# A minibinder against a Methylobacterium Omp19 domain protein

The target was the alkaline proteinase inhibitor/outer membrane lipoprotein Omp19 domain-containing protein from Methylobacterium.

Target sequence: MKADEARASTVRTGAPRTYFVEDDPNKGCPSPSPACRGRAYLTDGDAVLSSRSAGGFTCTGFTNAKGVLTTGWLPTGALAALPETAVVPADLVGHWIGQDADLTITPGAGDALAVKGEASWGRSDARRGGEGPFHIGAVAGTARPENGVLAFTMGEDKTLPYAAGDPDDCRVRLWRRGPYLVVRDNNACGGANVSFTGLYARRSAAPPR

Starting binder sequence: MKKGVTVILEFHVDKIDEEIINKAEKLAYFLEKILSKPMRKKGFKIKSVDIYPLPGNTIRIEFRFRR

In silico complex, binder last:
Amino acid sequence: MKADEARASTVRTGAPRTYFVEDDPNKGCPSPSPACRGRAYLTDGDAVLSSRSAGGFTCTGFTNAKGVLTTGWLPTGALAALPETAVVPADLVGHWIGQDADLTITPGAGDALAVKGEASWGRSDARRGGEGPFHIGAVAGTARPENGVLAFTMGEDKTLPYAAGDPDDCRVRLWRRGPYLVVRDNNACGGANVSFTGLYARRSAAPPR
Amino acid sequence: MKKGVTVILEFHVDKIDEEIINKAEKLAYFLEKILSKPMRKKGFKIKSVDIYPLPGNTIRIEFRFRR
């Protein structure tokens, strides 16, 4: 998914469930046919990150409160665009949970924010007794957001501006879309296949489930 | 000519389970931080940290550095 171009939308159908639609050209999917209906669904008010559209369907991403990502087609008519509002530094603060990564963003001096995060690849296989390795990565930096985007390069002993440093230094950009934090890295922030790139939900301090 | 250094830690545990994998991951992050500063002074950057659950209830952590 091209997160830089994606926009936030909510599901608005009036139905109890709005199902993702399969991406299977052999079955002629996506289409309105019941044969193309997936198992995963959303409910009204759920927020998605919407990207390209084709044939009456929009490619979307949804991350639940536990960081589990679901992607798929939704009918374009099921989506209501969320207004774009200016993002102030405080809007980035929080603990953010993604598929195989988490980030914590805290206030610093002035408008600066401190970012700390950890990511992995292959970890669930290792827990289940798999023989392959798992790989880890970490990011840390302090920077001021500019135009709603928090971006930096990890230098030797300090945070560098995003464009500075060596080509193979870890670089990260973070911004908000609706309830989500969107993150992109340059694939230099950890071991093999480790990436911070993804869609993150704010960890709730909500009432017990 | 590229030079590389791999630092390898192996340790035996009673049983590899979720708790031990979590502890190994936290140890790997901690040791990466401790190792990176002296290695950087010698011109090496961390390139990867990899954790291997191995037969015989053994865990290996590899820290790969390159110039």

All structures and binding outcomes here were predicted by computation, and none was measured.

## Strand 2 and helix 1

The first design carried Y52->W, on binder strand 2, and its predicted binding was on par with that of the starting sequence, which remained the incumbent, or best design so far. Neither could be placed reliably on the target, so there were no contacts to compare.

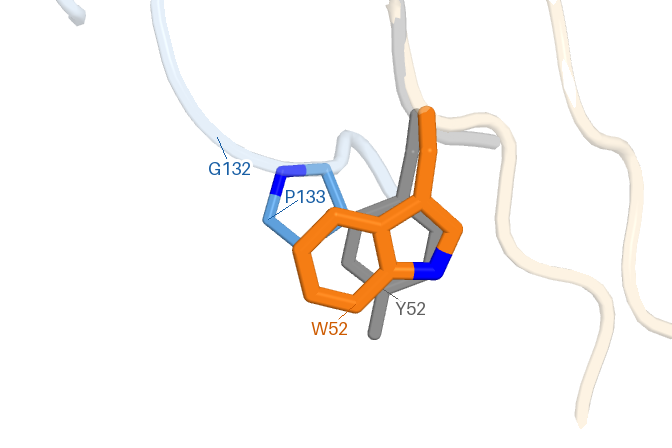
Y52->W near target G132 and P133, with the old side chain gray, the new one orange and target residues blue. Here and below, any dashes link polar atoms that lie close in one sampled model; some don't hold up in repeat predictions, and the text doesn't count them.

With Y52->H, the modelled grip was about as tight as before. The smaller, more polar ring also left the binding mode uncertain.

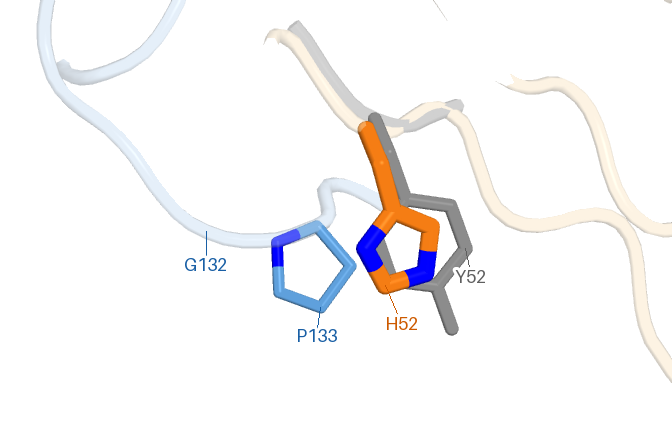
Y52->H near target G132 and P133.

For N22->D, on binder helix 1, predicted affinity improved, and this design became the incumbent. The binder now took a defined position, with D22 forming salt bridges to target R123 and R127 and resting against the latter. These arginines lay one helical turn apart, and a carboxylate probably anchored them better than a neutral amide could.

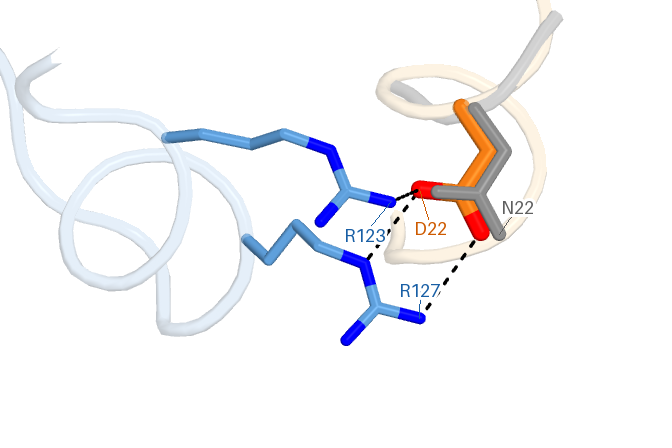
N22->D with target R123 and R127.

The Y52->T design was predicted to bind more weakly than the incumbent. Binder Y52 had lain against P133 in a target loop, and with threonine the complex no longer had a dependable arrangement. Aromatic rings stack well on proline, a contact that short threonine probably could not replace.

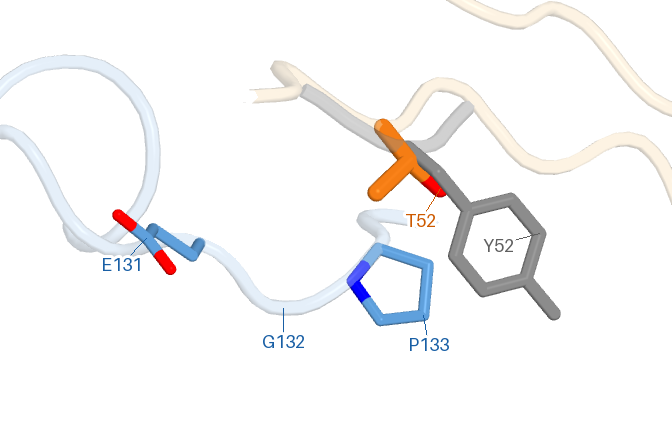
Y52->T beside target E131, G132 and P133.

## Along the target strand from F134 to A138

E32->R, on helix 1, tightened the predicted grip and was carried forward. The glutamate had made no lasting contact, and the arginine only grazed target A138, so direct contacts explained little. Reversing the charge may have suited a surface that included acidic target E118.

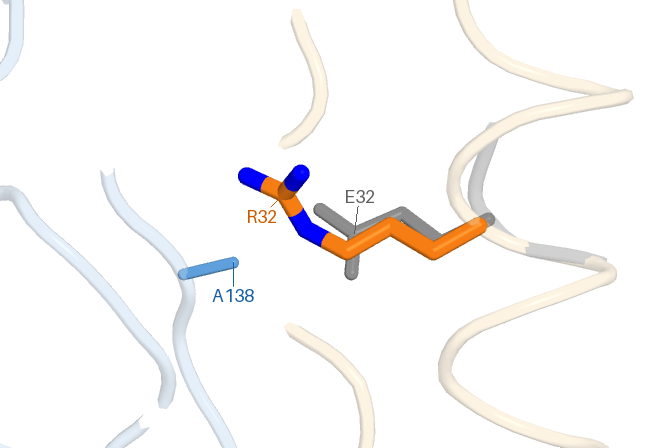
E32->R near target A138.

For D50->L, on strand 2, computed affinity hardly departed from the incumbent's, and D50 stayed. Leucine gave up a hydrogen bond to target H135 but still leaned on that residue and also reached target P133. Elsewhere, binder E25 met target I136 and binder R40 paired with target D169, while binder I21 left target R127. The gains and losses may have cancelled.

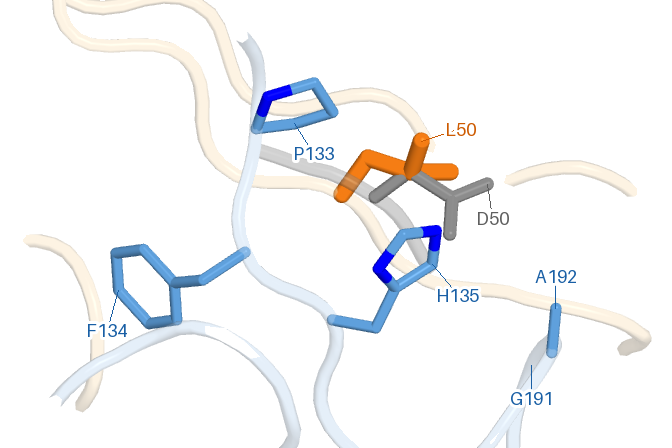
D50->L among target P133, F134 and H135.

The E25->M design, altered on helix 1, had weaker predicted binding than the incumbent. Methionine kept the glutamate's packing against target R123 and F134 but could not form its salt bridge to that arginine, which suggested that the charge mattered.

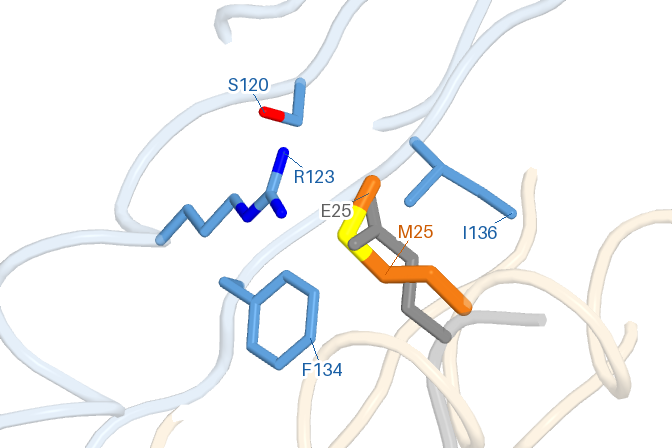
E25->M with target S120, R123, F134 and I136.

E18->S + Y29->F, both on helix 1, gave a tighter modelled grip, and the pair joined the incumbent. Serine still touched target R127, without the glutamate's salt bridge. Phenylalanine stayed against target E118 and I136 but lost the tyrosine's hydrogen bonds to the backbone of target A119 and G137. It also left target A138, against which binder R32 now settled. These mostly lost contacts did not readily explain the gain, and neither mutation could be credited alone.

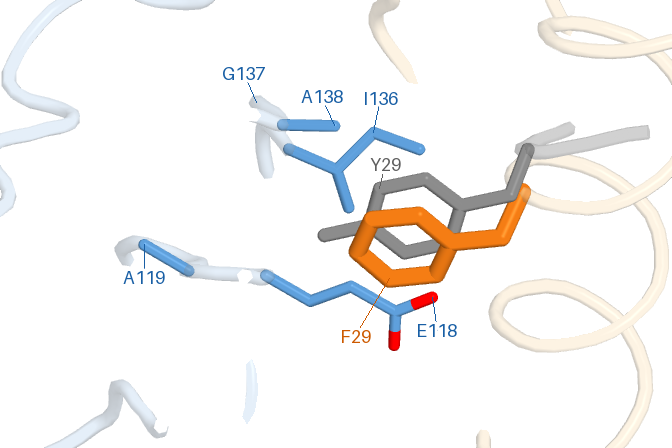
Y29->F with target E118, A119, I136, G137 and A138.

For the reversion R32->E, predicted affinity declined. Glutamate lost the contact with target A138, and binder K47 lost its hydrogen bond to the backbone of target D168, although binder F29 gained target G137. Arginine had thus been preferred over glutamate in two different backgrounds.

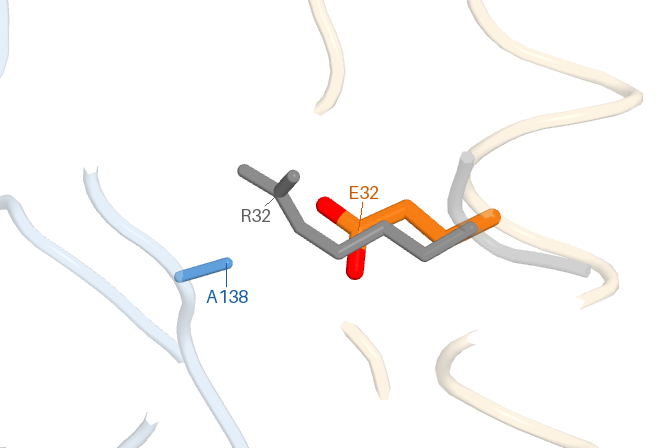
R32->E near target A138.

The E25->L + F29->L design was predicted to bind far more weakly than the incumbent. Binder L25 kept its neighbours and added target I136 but lacked the salt bridge to target R123. Binder L29 touched target E118 and I136, as phenylalanine had. This design alone could not apportion the loss.

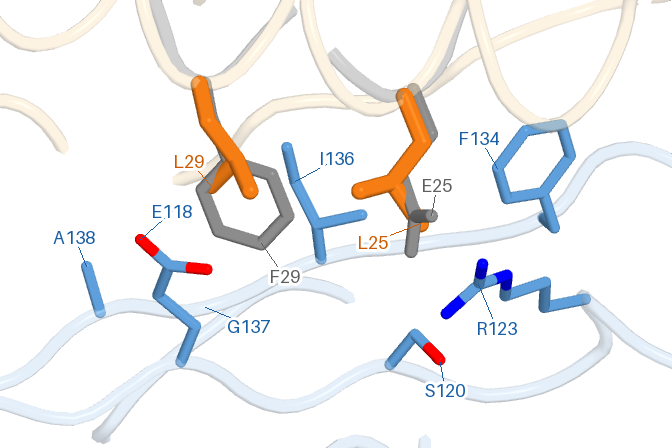
E25->L + F29->L with target E118, R123, F134 and I136.

F29->L by itself left the computed grip far looser, so this mutation sufficed for a large loss. Its partners were still target E118 and I136, and the contacts offered no explanation. Branched leucine may have fitted that surface less well than a flat ring.

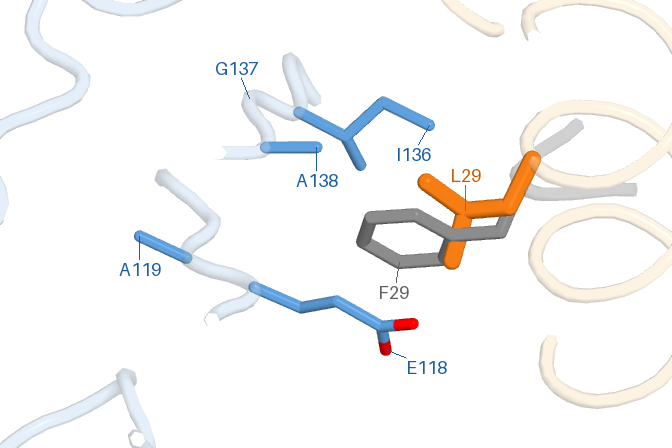
F29->L facing target E118 and I136.

For S18->Q + R32->W, predicted affinity fell steeply. Glutamine touched target R127 as serine had, and tryptophan spread from target A138 onto I136 and G137. However, binder I21 and D22 stopped packing against target R127, and binder K47 lost its hydrogen bond to target D168. Added bulk may have shifted the whole binder, though neither mutation was tested separately.

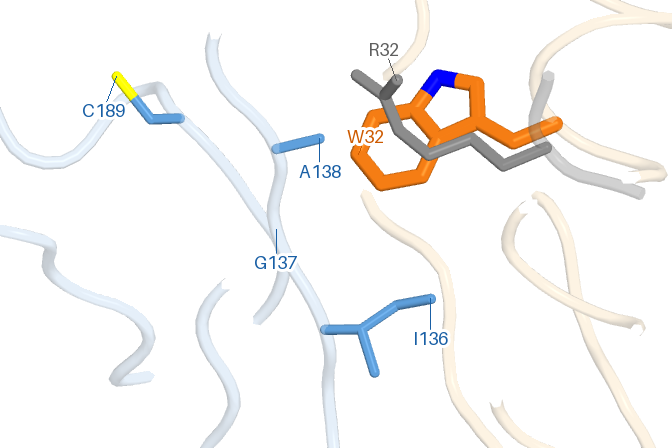
R32->W with target I136, G137, A138 and C189.

The F29->K design had predicted binding on par with the incumbent's, and F29 was retained. Lysine lay against the same target residues, E118 and I136, while binder R32 exchanged target A138 for a salt bridge to target E118. A flexible chain with a positive tip near that acid may have compensated for the missing ring.

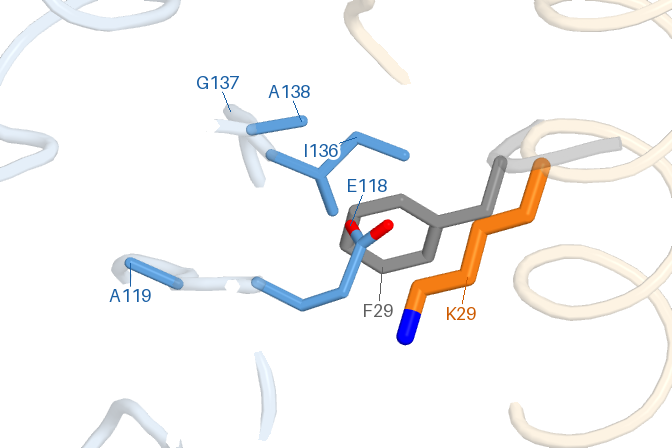
F29->K facing target E118 and I136.

## The target's acidic loops and the adjoining strands

R40->A, on helix 1, made the predicted grip tighter and entered the incumbent. Arginine had packed against target E156 and hydrogen-bonded to its backbone. Alanine lost that bond but touched both target E156 and D157. Binder K45 also gained packing against target D169, and binder R32 gained a hydrogen bond to the backbone of target A138. The small side chain plausibly let the binder sit closer.

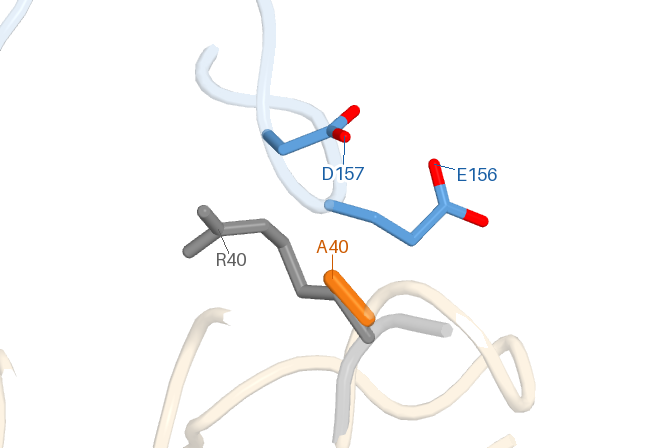
R40->A beside target E156 and D157.

For S48->P, on strand 2, computed affinity dropped far below the incumbent's. Serine had only brushed target G190 and G191, and proline brushed the latter. Binder R32, A40 and K45 all lost their newly gained contacts, while binder E25 reached target S120 and binder P53 reached target E131. Proline restricts the backbone and lacks an amide hydrogen, so it probably distorted the strand that paired with the target.

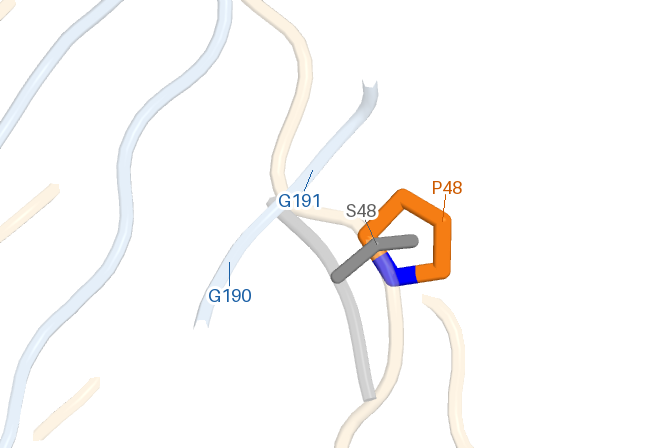
S48->P near target G190 and G191.

The K45->N + D50->N design, altered twice on strand 2, bound more weakly than the incumbent in the prediction. Binder N45 still touched target E156 but lost the lysine's salt bridges to target D166 and D169, whereas binder N50 preserved both packing and hydrogen bonding with target H135. Binder A40 left target D157, and binder I51 and P53 gained target I136 and E131, respectively. The lost salt bridges were the likelier cause, although no design isolated them.

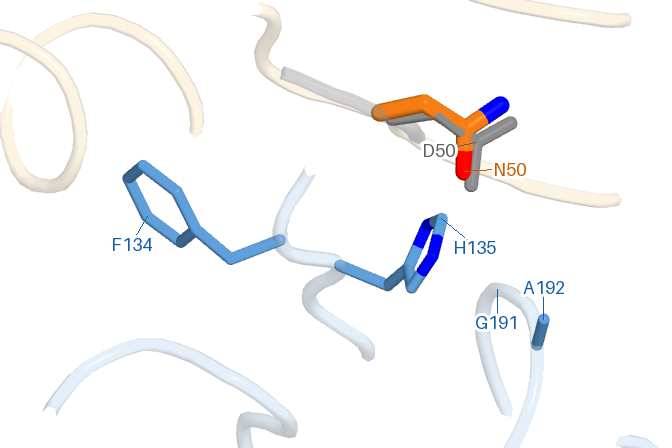
D50->N with target F134, H135, G191 and A192.

With F44->Y, in a binder loop, the modelled grip was essentially unchanged, and the incumbent stood. Either ring only skimmed target E156, and the added hydroxyl found no partner on the target.

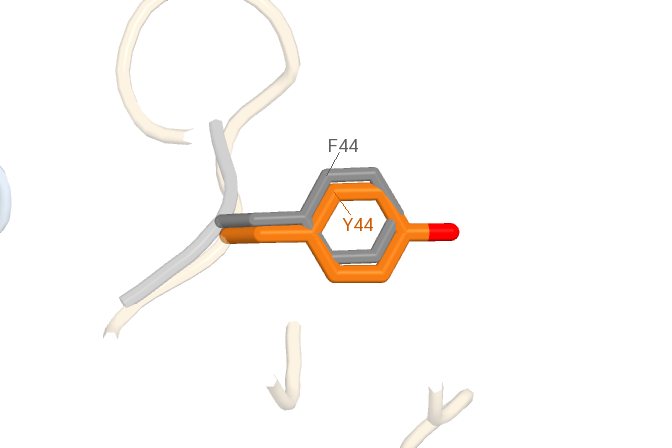
F44->Y, with no target residue near enough to be drawn.

For F29->H, predicted affinity declined from the incumbent's. Histidine still met target E118 and I136, and binder E25 gained the latter, but binder R32 lost its hydrogen bond to target A138 and binder A40 lost target D157. A ring alone was evidently not enough, and this smaller, more polar one may have seated the helix differently.

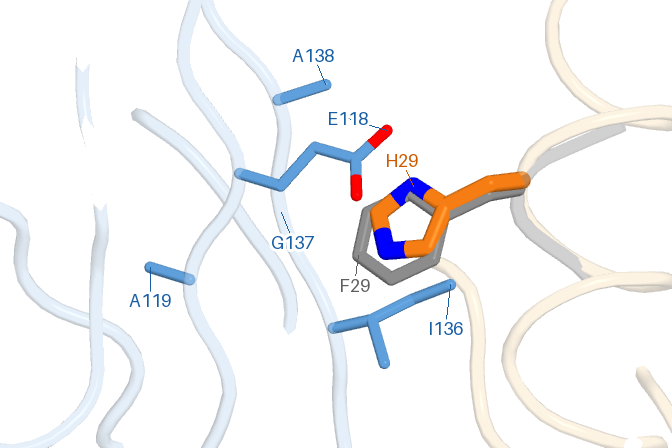
F29->H facing target E118 and I136.

## The whole interface

The best design combined E18->S + N22->D + Y29->F + E32->R + R40->A. It was predicted to bind far better than the start, with a confidently modelled interface.

Final binder sequence: MKKGVTVILEFHVDKIDSEIIDKAEKLAFFLRKILSKPMAKKGFKIKSVDIYPLPGNTIRIEFRFRR

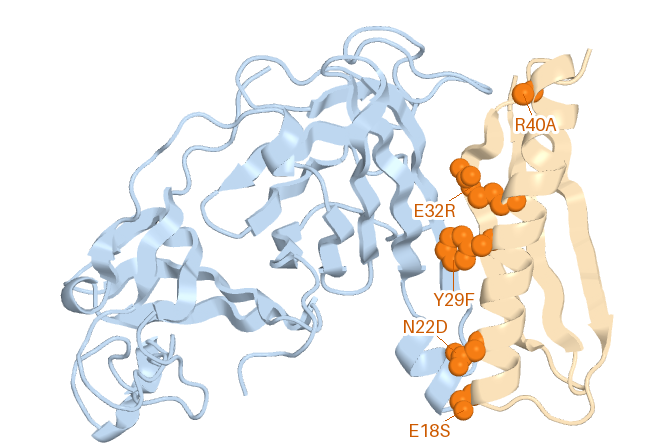
The final complex, with the target pale blue, the binder pale orange and side chains that differ from the start as orange spheres.

On binder helix 1, the predictions favored acids at 22 and 25 facing the arginines of the target helix, with hydrophobic I21 against target A126, R127 and F134. Further along, they favored phenylalanine or lysine at 29 over target E118 and I136, arginine at 32 beside target A138, and small alanine at 40 against target E156 and D157. Serine at 18 was supported only in combination with F29.

On strand 2, the favored design paired the backbones of binder V49 and I51 with target I136 and F134, and set aromatic Y52 on target P133. Binder K45, K47 and R66 supplied positive charges for target D166, D168 and D169. The binder tolerated leucine at 50 and tyrosine at 44.

The predictions argued most strongly against leucine at binder position 29, proline at 48, and glutamine at 18 combined with tryptophan at 32. They also disfavored methionine at 25, histidine at 29, glutamate at 32, threonine at 52, and paired asparagines at 45 and 50. Overall, they favored an undistorted pairing strand and a closely fitting helix, with acids toward the target's arginines and bases toward its acidic loops.